# Substitutions in a 77-residue minibinder against LY86

The target is LY86 protein from Bos (the sequence may be one domain of it).

Target sequence: MKGFAAALLIWTLLSPRRAGGEAWPTHTACRNGNLQVLYQSCDPLQDFGFSVDQCARQLKPNINIRFGMVLREDIEQLFLDVALFSKGLSILNFSYPVCEVDLPKFSFCGRRKGEQIYYAGPINNPGFEIPEGDYQVLLELYNQDHATVACANATVLYS

Starting binder sequence: MSRELRRRLRKLAKELGLSEEQAYASIGLKPNPRSLERFVQFVRNLRKGGFRVHFNFVNLTEEQKERVKEFFEREIQ

Predicted starting complex, target first:
């Protein structure tokens, strides 16, 4: 019994379900010159992978991204909410319908809870220029029932 | 455009009893005509891309927020 108790304690301390007391690692989404984009999952149940192929102040349309996650919820519909913060205050919010019932824009739309999804390809971004400064960005994906599918805190450092 | 855009914002700020710095800060910007023009173009591009955009003006009264919102809606269209 006592040798098993030590092994079980180690397993308990390493369990990813203990997310309430520990934050997920910070990852680098891109870095180039004066610009650095970092992100950290704010989903208490999972981390995820994300990267972009453009890391410049002037973002061209059709950025290529890569991401992967395990779906915690069905995504018959999927919505993106983005909150842009400067100095801790939300200054701009914007949203986008990623998956719509009659317009399956991406192959992962309509996938079910428990499936792994991967995407590597372009997104139709509008093309824009990142203002000088440091920003925090909160990204949230949620489904038709307003259940969280993914959450990311991103930090844009630009000097 | 950016010279005229700055002039119109400065005029609005004066009417609202705000410094130019306060007007820029309400949307997280430093006073700079390039920054203002880039912000307007950023929001314009988001809307063209199918995003729904909502402003959260900071450190303004509700009356000031409404006036500044009207300004940006006009400039962004």
């Amino acid at each position: 019994m006592k040798g098993f108790a030590a092994a079980l304690l180690i397993w308990t301390l390493l369990s990813p379900r203990r997310a309430g007391g520990e934050a997920w690692p910070t990852h680098t989404a891109c870095r180039n010159g004066n610009l650095q984009v970092l992100y950290q999952s704010c989903d208490p149940l999972q981390d995820f992978g994300f990267s972009v192929d453009q890391c410049a102040r002037q973002l061209k349309p059709n950025i290529n991204i890569r991401f992967g996650m395990v779906l915690r919820e069905d995504i018959e519909q999927l919505f993106l909410d983005v909150a842009l913060f400067s100095k801790g205050l939300s200054i701009l919010n914007f949203s986008y319908p990623v998956c719509e019932v009659d317009l399956p824009k991406f192959s992962f739309c309509g996938r079910r809870k428990g499936e792994q999804i991967y995407y590597a390809g372009p997104i139709n971004n509008p093309g824009f220029e990142i203002p000088e400064g440091d920003y925090q960005v909160l990204l949230e994906l949620y489904n038709q029932d307003h259940a969280t599918v993914a959450c990311a805190n991103a930090t844009v450092l630009y000097s | 455009m950016s010279r005229e855009l700055r002039r119109r914002l400065r005029k609005l700020a004066k009417e609202l009893g705000l410094s130019e710095e306060q007007a820029y800060a309400s949307i997280g910007l430093k006073p700079n005509p390039r920054s203002l023009e880039r912000f307007v173009q950023f929001v314009r591009n988001l809307r063209k891309g199918g995003f729904r955009v909502h402003f959260n003006f900071v450190n303004l009264t509700e009356e000031q927020k409404e006036r500044v919102k009207e300004f940006f809606e006009r400039e962004i269209q």

Every structure and every outcome below is computed by a structure prediction model, and no experiment has tested any of them.

## Asn45→Ser

This is the Asn45→Ser variant of the starting design, which serves as the first template, and its predicted binding to the target is on par with that template's. Residue 45 sits on the binder's helix 3, where the Asn side chain hydrogen-bonds to the backbone of the target's Gly127. Ser keeps that bond and also touches the target's Pro126. Both side chains are small and polar, which probably explains why the swap costs nothing. The template stays as it was.

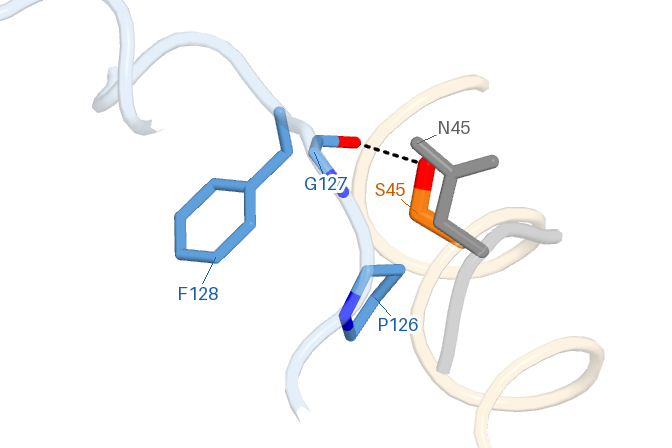
Close-up of Asn45→Ser, with the old side chain in gray, the new one in orange and the target's Pro126, Gly127 and Phe128 in blue. Dashes in these pictures mark polar contacts in a single prediction; the description keeps to bonds found in a majority of the models.

## Ile27→Leu with Phe55→Leu

Per the model, binding after Ile27→Leu and Phe55→Leu together moves downward relative to the template. Ile27, on the binder's helix 2, only grazes the target's Ile91, and Leu27 does the same. Phe55, in a loop, rests against the target's Leu92. Leu55 makes only glancing contact with Ile91 and Leu92. The smaller side chain at 55 may be part of the loss, but this pair can't separate the two positions. The template is unchanged.

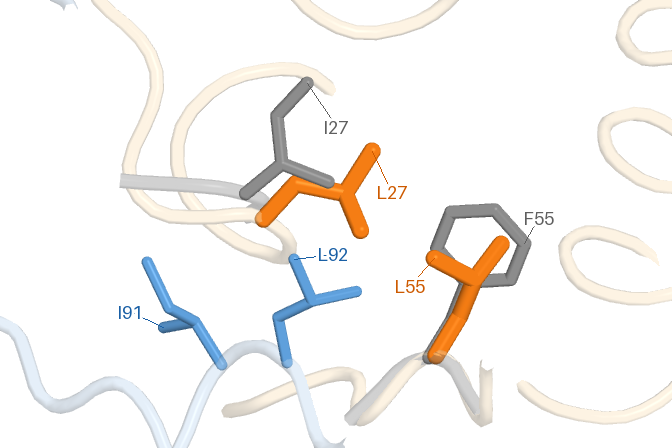
Close-up of Ile27→Leu and Phe55→Leu, with the target's Ile91 and Leu92.

## Ile27→Glu

If the binder is given Ile27→Glu, it will likely bind the target much worse. The Ile it replaces is a greasy residue at the edge of the target's Ile91. With Glu there, the model no longer settles on a reliable placement of the binder, so there are no new contacts to read. A plausible inference is that a negative charge is poorly suited to a spot facing a nonpolar residue. The template carries on without it.

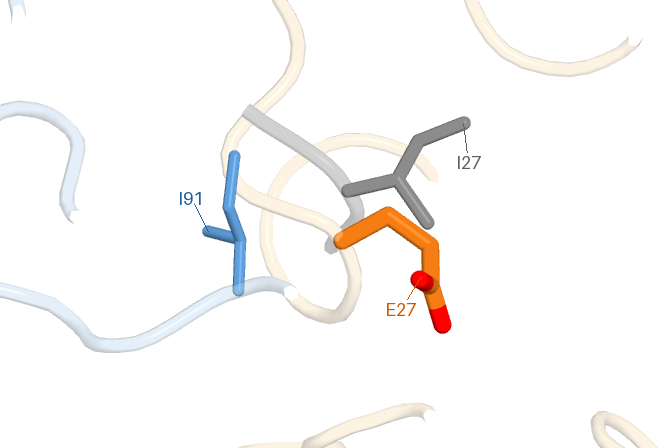
Close-up of Ile27→Glu, with the target's Ile91.

## Ile27→Trp with Phe55→Trp

Here's what Ile27→Trp plus Phe55→Trp does to this binder: it lowers the predicted affinity. Trp27 still only skims the target's Ile91, and Trp55 still sits against the target's Leu92. There are even additions nearby: the backbone of the binder's Gly28 hydrogen-bonds to the target's Ser86, and the binder's His54 now touches the target's Asn93. The listed contacts therefore don't explain the drop, and neither Trp can be blamed separately. The template stays put.

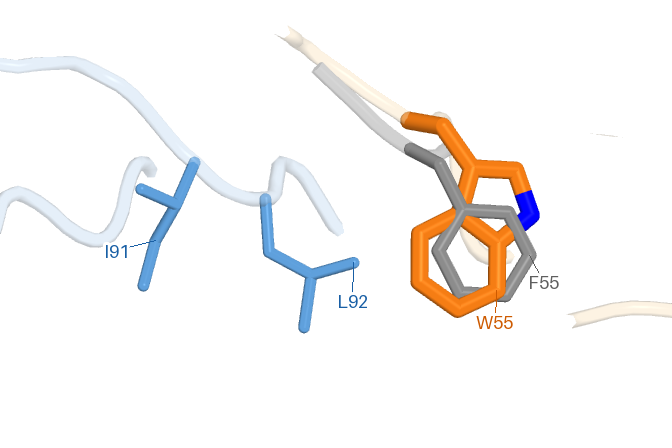
Close-up of Phe55→Trp, with the target's Ile91 and Leu92.

## Phe55→Leu

This step assesses Phe55→Leu alone, and its predicted binding is weaker than the template's. That settles one question from the earlier Leu pair: the change at 55 is unfavorable by itself. Leu55 still rests against the target's Leu92, so the contact isn't lost outright. Leu is smaller and has no aromatic ring, so it probably covers that nonpolar surface less well. Phe55 remains in the template.

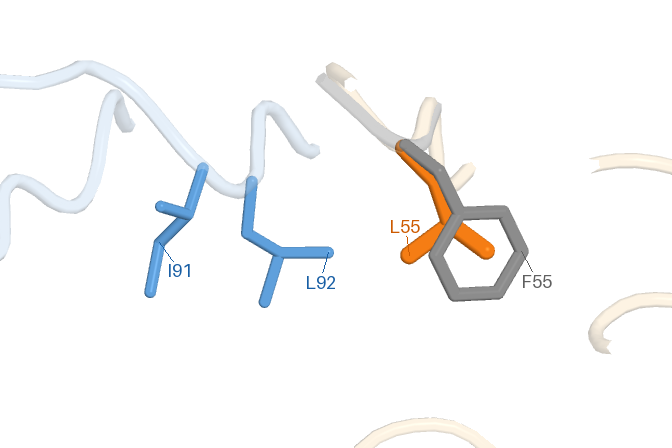
Close-up of Phe55→Leu, with the target's Ile91 and Leu92.

## Val58→Pro

Per the model, binding after Val58→Pro moves upward relative to the template. Residue 58 is in a binder loop, where Val touches the target's Leu89. Pro58 touches both Leu89 and Ile91 of the target. Nearby, the side chain of the binder's Asn56 gains a hydrogen bond to the backbone of the target's Ser90. The wider nonpolar contact is a likely contributor. Pro58 is carried forward, and the template now contains it.

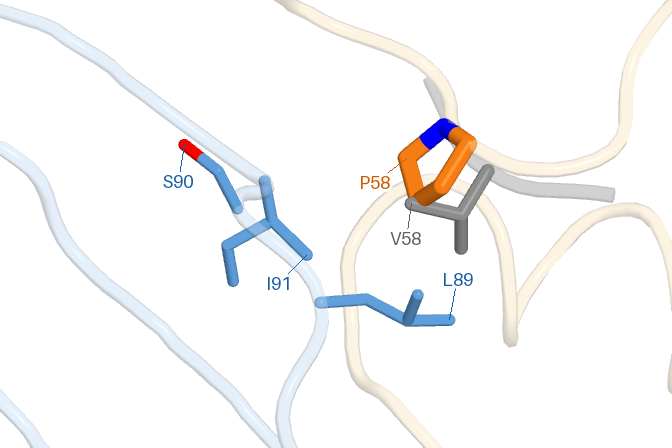
Close-up of Val58→Pro, with the target's Leu89, Ser90 and Ile91.

## Ile27→Pro with Arg52→Glu

If the binder is given Ile27→Pro and Arg52→Glu, it will likely bind the target worse. Pro27 makes firmer contact with the target's Ile91 than Ile27 did. Residue 52, on the binder's strand 1, pairs backbone to backbone with the target's Ser95, and Glu keeps that bond. The visible losses are elsewhere: Asn56 drops its bond to the Ser90 backbone, and Pro58 no longer reaches Ile91. Those losses may matter, but which substitution causes them is unclear. The template is kept.

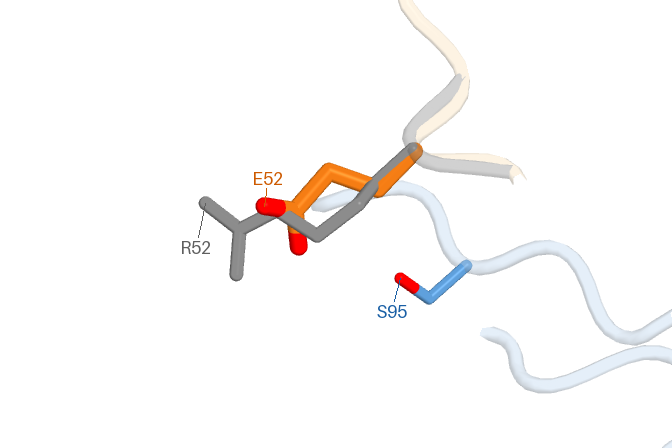
Close-up of Arg52→Glu, with the target's Ser95.

## Pro58→Ile

Here's what Pro58→Ile does to this binder: it lowers the predicted affinity. Ile58 keeps contact with the target's Leu89 but loses Ile91. The binder's Asn56 also loses its hydrogen bond to the Ser90 backbone and its packing against Ser90. Ile is as nonpolar as Pro, so greasiness alone doesn't seem to be enough here; the lost reach to Ile91 is the likelier reason. Pro58 stays in the template.

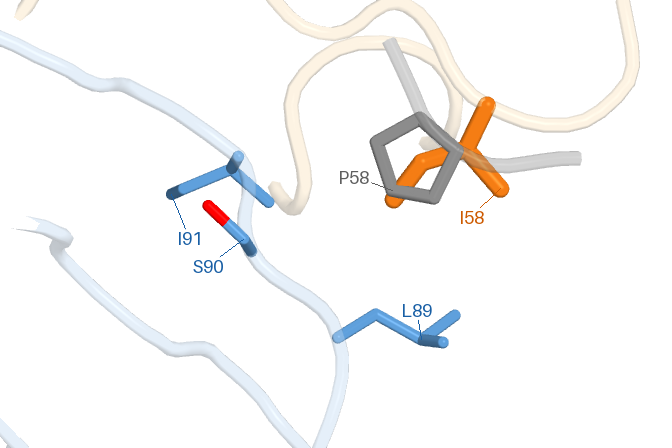
Close-up of Pro58→Ile, with the target's Leu89, Ser90 and Ile91.

## Ile27→Tyr

This step assesses the Ile27→Tyr variant, and its predicted binding is weaker than the template's. On helix 2 of the binder, Tyr27 brushes the target's Ile91 much as Ile27 did. The differences show up in the loop: Asn56 loses its bond to the Ser90 backbone, and Pro58 loses its contact with Ile91. The larger, more polar side chain may disturb that neighborhood, though this is only an inference. The template keeps Ile27.

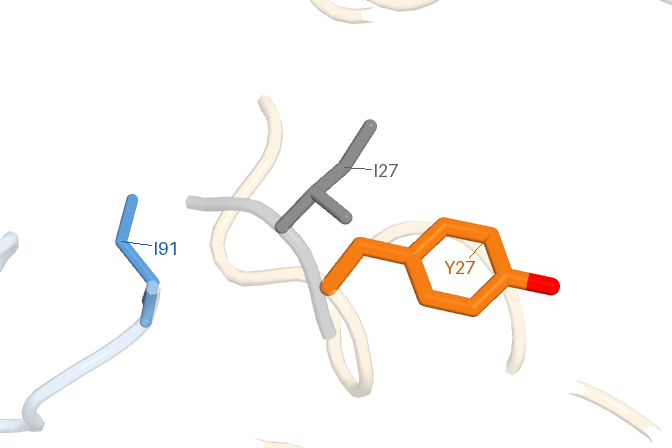
Close-up of Ile27→Tyr, with the target's Ile91.

## Asn56→Val

Per the model, binding after Asn56→Val moves neither up nor down relative to the template. Asn56 is a busy loop residue: it hydrogen-bonds with the target's Ser90 and Asn93, pairs through its backbone with Ile91, and lies against Ser90 and Ile91. Val56 gives up all those hydrogen bonds but touches Ser90, Ile91 and, newly, Leu92. The added nonpolar contact plausibly offsets the lost polar ones. The template still has Asn56.

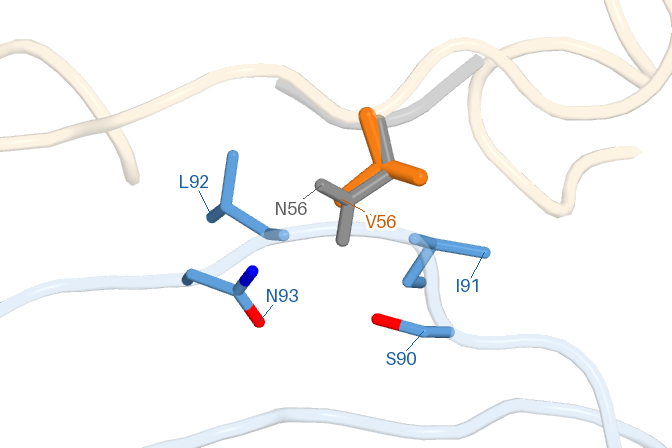
Close-up of Asn56→Val, with the target's Ser90, Ile91, Leu92 and Asn93.

## Arg38→Lys with Phe39→Tyr

If the binder is given Arg38→Lys and Phe39→Tyr, it will likely bind the target better. Both residues are on the binder's helix 3. Lys38 keeps what Arg38 had: salt bridges with the target's Glu129 and Glu132, and an awkward like charge near the target's Arg57. Tyr39 still lightly touches the target's Leu92 and now grazes Pro131 too. That extra touch may help, but the pair can't be divided into separate credits. Both substitutions join Pro58 in the template.

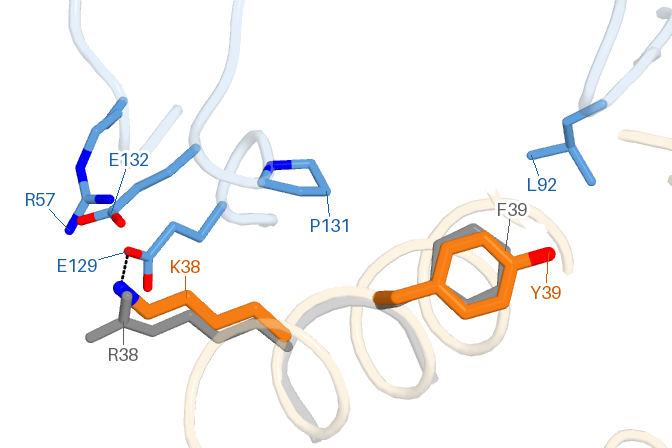
Close-up of Arg38→Lys and Phe39→Tyr, with the target's Arg57, Leu92, Glu129, Pro131 and Glu132.

## Tyr39→Leu with His54→Tyr

Here's what Tyr39→Leu plus His54→Tyr does to this binder: it lowers the predicted affinity by a large margin. Leu39 has no lasting contact with the target, whereas Tyr39 touched Leu92 and Pro131. On strand 1, Tyr54 keeps the backbone pairing with the target's Asn93 and adds side-chain contact there. In the loop, Asn56 loses its bond to the Ser90 backbone and Pro58 loses Ile91. These losses fit the direction of the result, but not which substitution drives it. The template is unchanged.

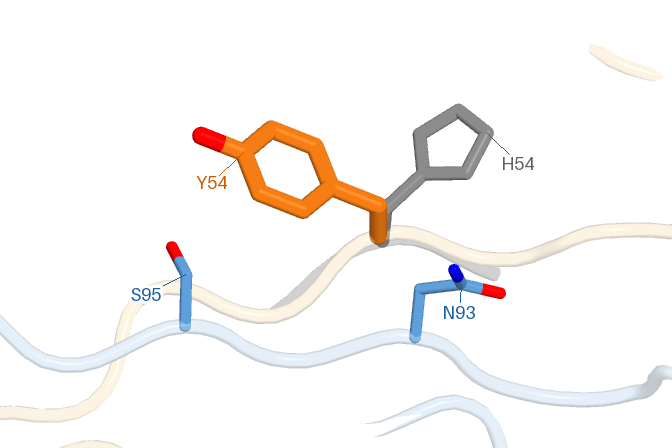
Close-up of His54→Tyr, with the target's Asn93 and Ser95.

## Phe51→Ala with Pro58→Gln

This step assesses Phe51→Ala and Pro58→Gln together, and the predicted binding is far weaker than the template's. Phe51, in a binder loop, lies against the target's Phe94 and Tyr96; Ala51 reaches only Phe94. Gln58 keeps Leu89, loses Ile91, and hydrogen-bonds to the Ser90 backbone, while Asn56 loses its own bond there. The binder's Val53 picks up contact with Phe94. Less nonpolar contact at both positions is a reasonable explanation, with the shares unknown. The template keeps Phe51 and Pro58.

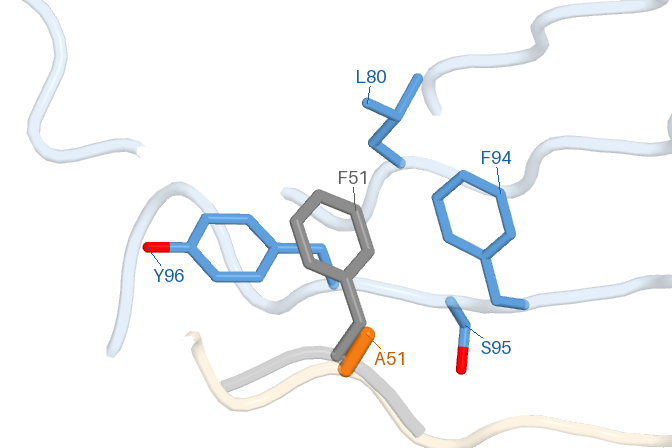
Close-up of Phe51→Ala, with the target's Leu80, Phe94, Ser95 and Tyr96.

## His54→Arg

Per the model, binding after His54→Arg stays level with the template. Residue 54 pairs backbone to backbone with the target's Asn93, and Arg54 preserves that while its side chain also touches Asn93. Since the backbone does the bonding, the side chain probably has some freedom here. His54 stays in the template.

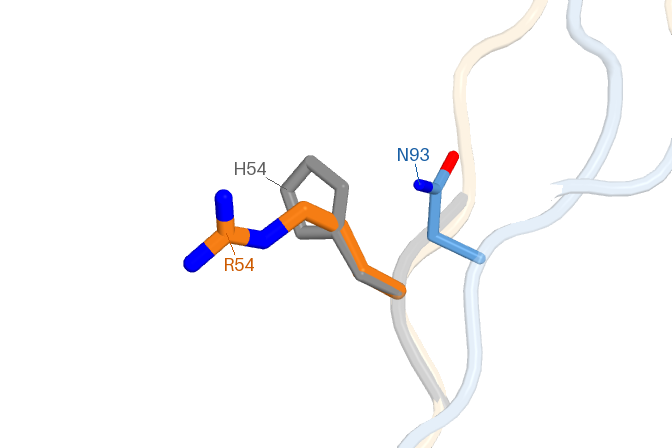
Close-up of His54→Arg, with the target's Asn93.

## Gly28→Thr

If the binder is given Gly28→Thr, it will likely bind the target much worse. Gly28, in a loop after helix 2, grazes the target's Ser86 and Ile91; Thr28 grazes only Ile91. Elsewhere the binder's Leu29 gains contact with Ile91, and Tyr39 with Leu92. So small a contact change doesn't account for so large a drop. Perhaps there is little room for a side chain at this position. Gly28 remains.

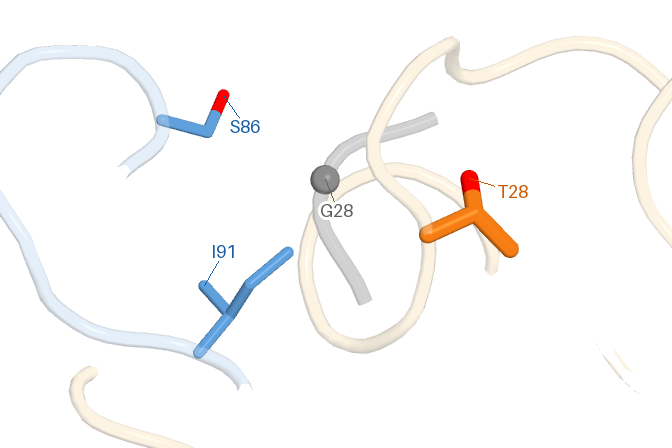
Close-up of Gly28→Thr, with the target's Ser86 and Ile91.

## Asn56→Val, on the template with Lys38 and Tyr39

Here's what Asn56→Val does to this binder: it raises the predicted affinity. The same substitution was level before Lys38 and Tyr39 were in place. Once more, Val56 trades hydrogen bonds with the target's Ser90 and Asn93 for nonpolar contact that extends to Leu92, alongside Ser90 and Ile91. That trade suits a greasy surface, but the contacts don't show why it pays off only now. Val56 is carried forward, joining Lys38, Tyr39 and Pro58.

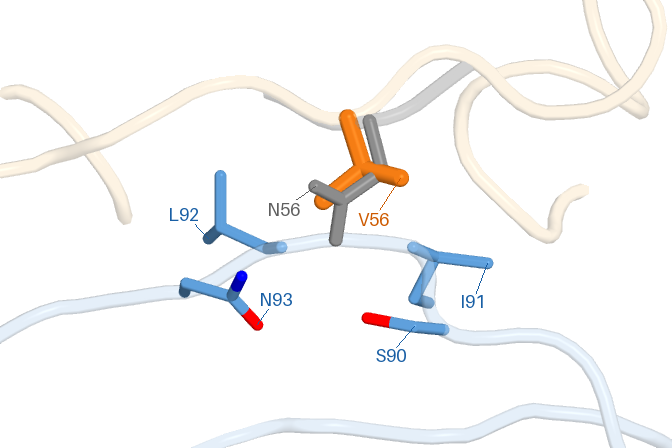
Close-up of Asn56→Val on the later template, with the target's Ser90, Ile91, Leu92 and Asn93.

## Val43→Asp

This step assesses the Val43→Asp variant, and its predicted binding is far weaker than the template's. Val43, on the binder's helix 3, lightly touches the target's Leu92. With Asp43, the model finds no placement it can trust, so contacts can't be compared. Putting a negative charge beside a nonpolar residue is the likely problem. Val43 stays.

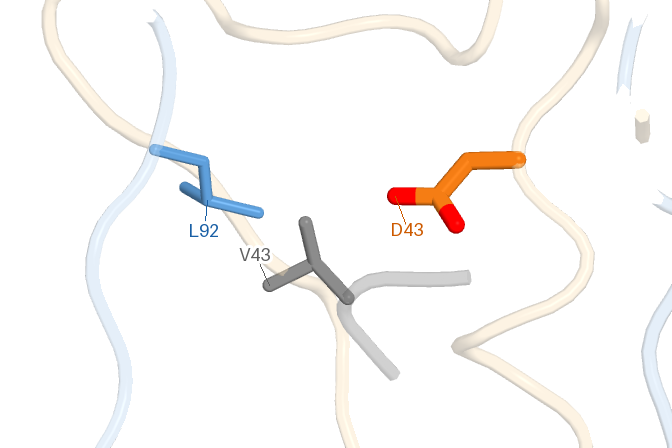
Close-up of Val43→Asp, with the variant laid onto the earlier design's pose and the target's Leu92 shown.

## Phe42→Tyr

Per the model, binding after Phe42→Tyr moves downward relative to the template. Phe42, on helix 3 of the binder, lies against the target's Leu92, Phe94 and Phe128. Tyr42 keeps Leu92 and Phe128 but loses Phe94. The added hydroxyl makes the ring more polar, which probably suits this nonpolar cluster less well. Phe42 is kept.

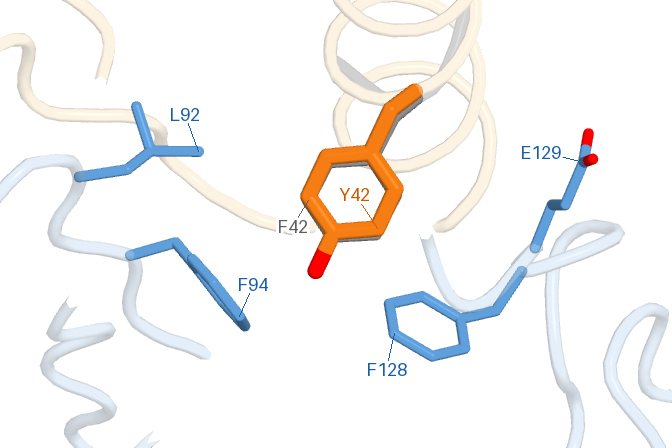
Close-up of Phe42→Tyr, with the target's Leu92, Phe94, Phe128 and Glu129.

## The final design

The best design overall carries Arg38→Lys, Phe39→Tyr, Asn56→Val and Val58→Pro. Its predicted binding is far better than the starting design's, and the model is confident of the interface.

Final binder sequence: MSRELRRRLRKLAKELGLSEEQAYASIGLKPNPRSLEKYVQFVRNLRKGGFRVHFVFPNLTEEQKERVKEFFEREIQ

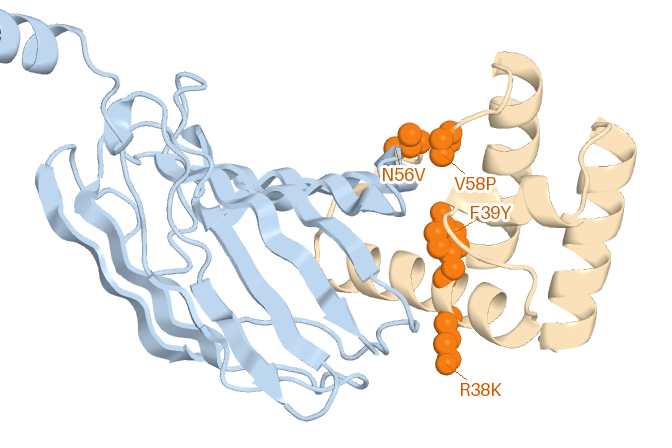
The whole final complex, with the target in pale blue, the binder in pale orange and the side chains that differ from the start shown as orange spheres.

## What this target wants from a binder

The predictions favor a binder that covers the target's nonpolar strand residues, Leu89, Ile91, Leu92 and Phe94, with well-fitted nonpolar side chains. At 42 and 55 they favor Phe: Tyr42 and Leu55 each do worse alone, while Trp55 was tried only alongside Trp27. At 58 they favor Pro over Val and Ile. At 56, Val is level on one template and better on a later one, so its benefit seems to depend on context. Phe51 looks worth keeping, although Ala51 was tested only together with Gln58.

At the edge of the site, a positive charge at 38 suits the target's Glu129. Lys38 and Tyr39 improved the prediction together, so their separate value is unknown. A small polar residue at 45, Asn or Ser, can bond to the Gly127 backbone. Strand positions 52 and 54 pair through their backbones; 54 accepts His or Arg equally, while Glu52 was tried only in a losing pair.

The predictions advise against a negative charge at 27 or 43, and against Thr in place of Gly28. Ile27 is best left alone: Glu and Tyr each do worse there, and Leu, Trp and Pro appeared only in pairs that lost ground.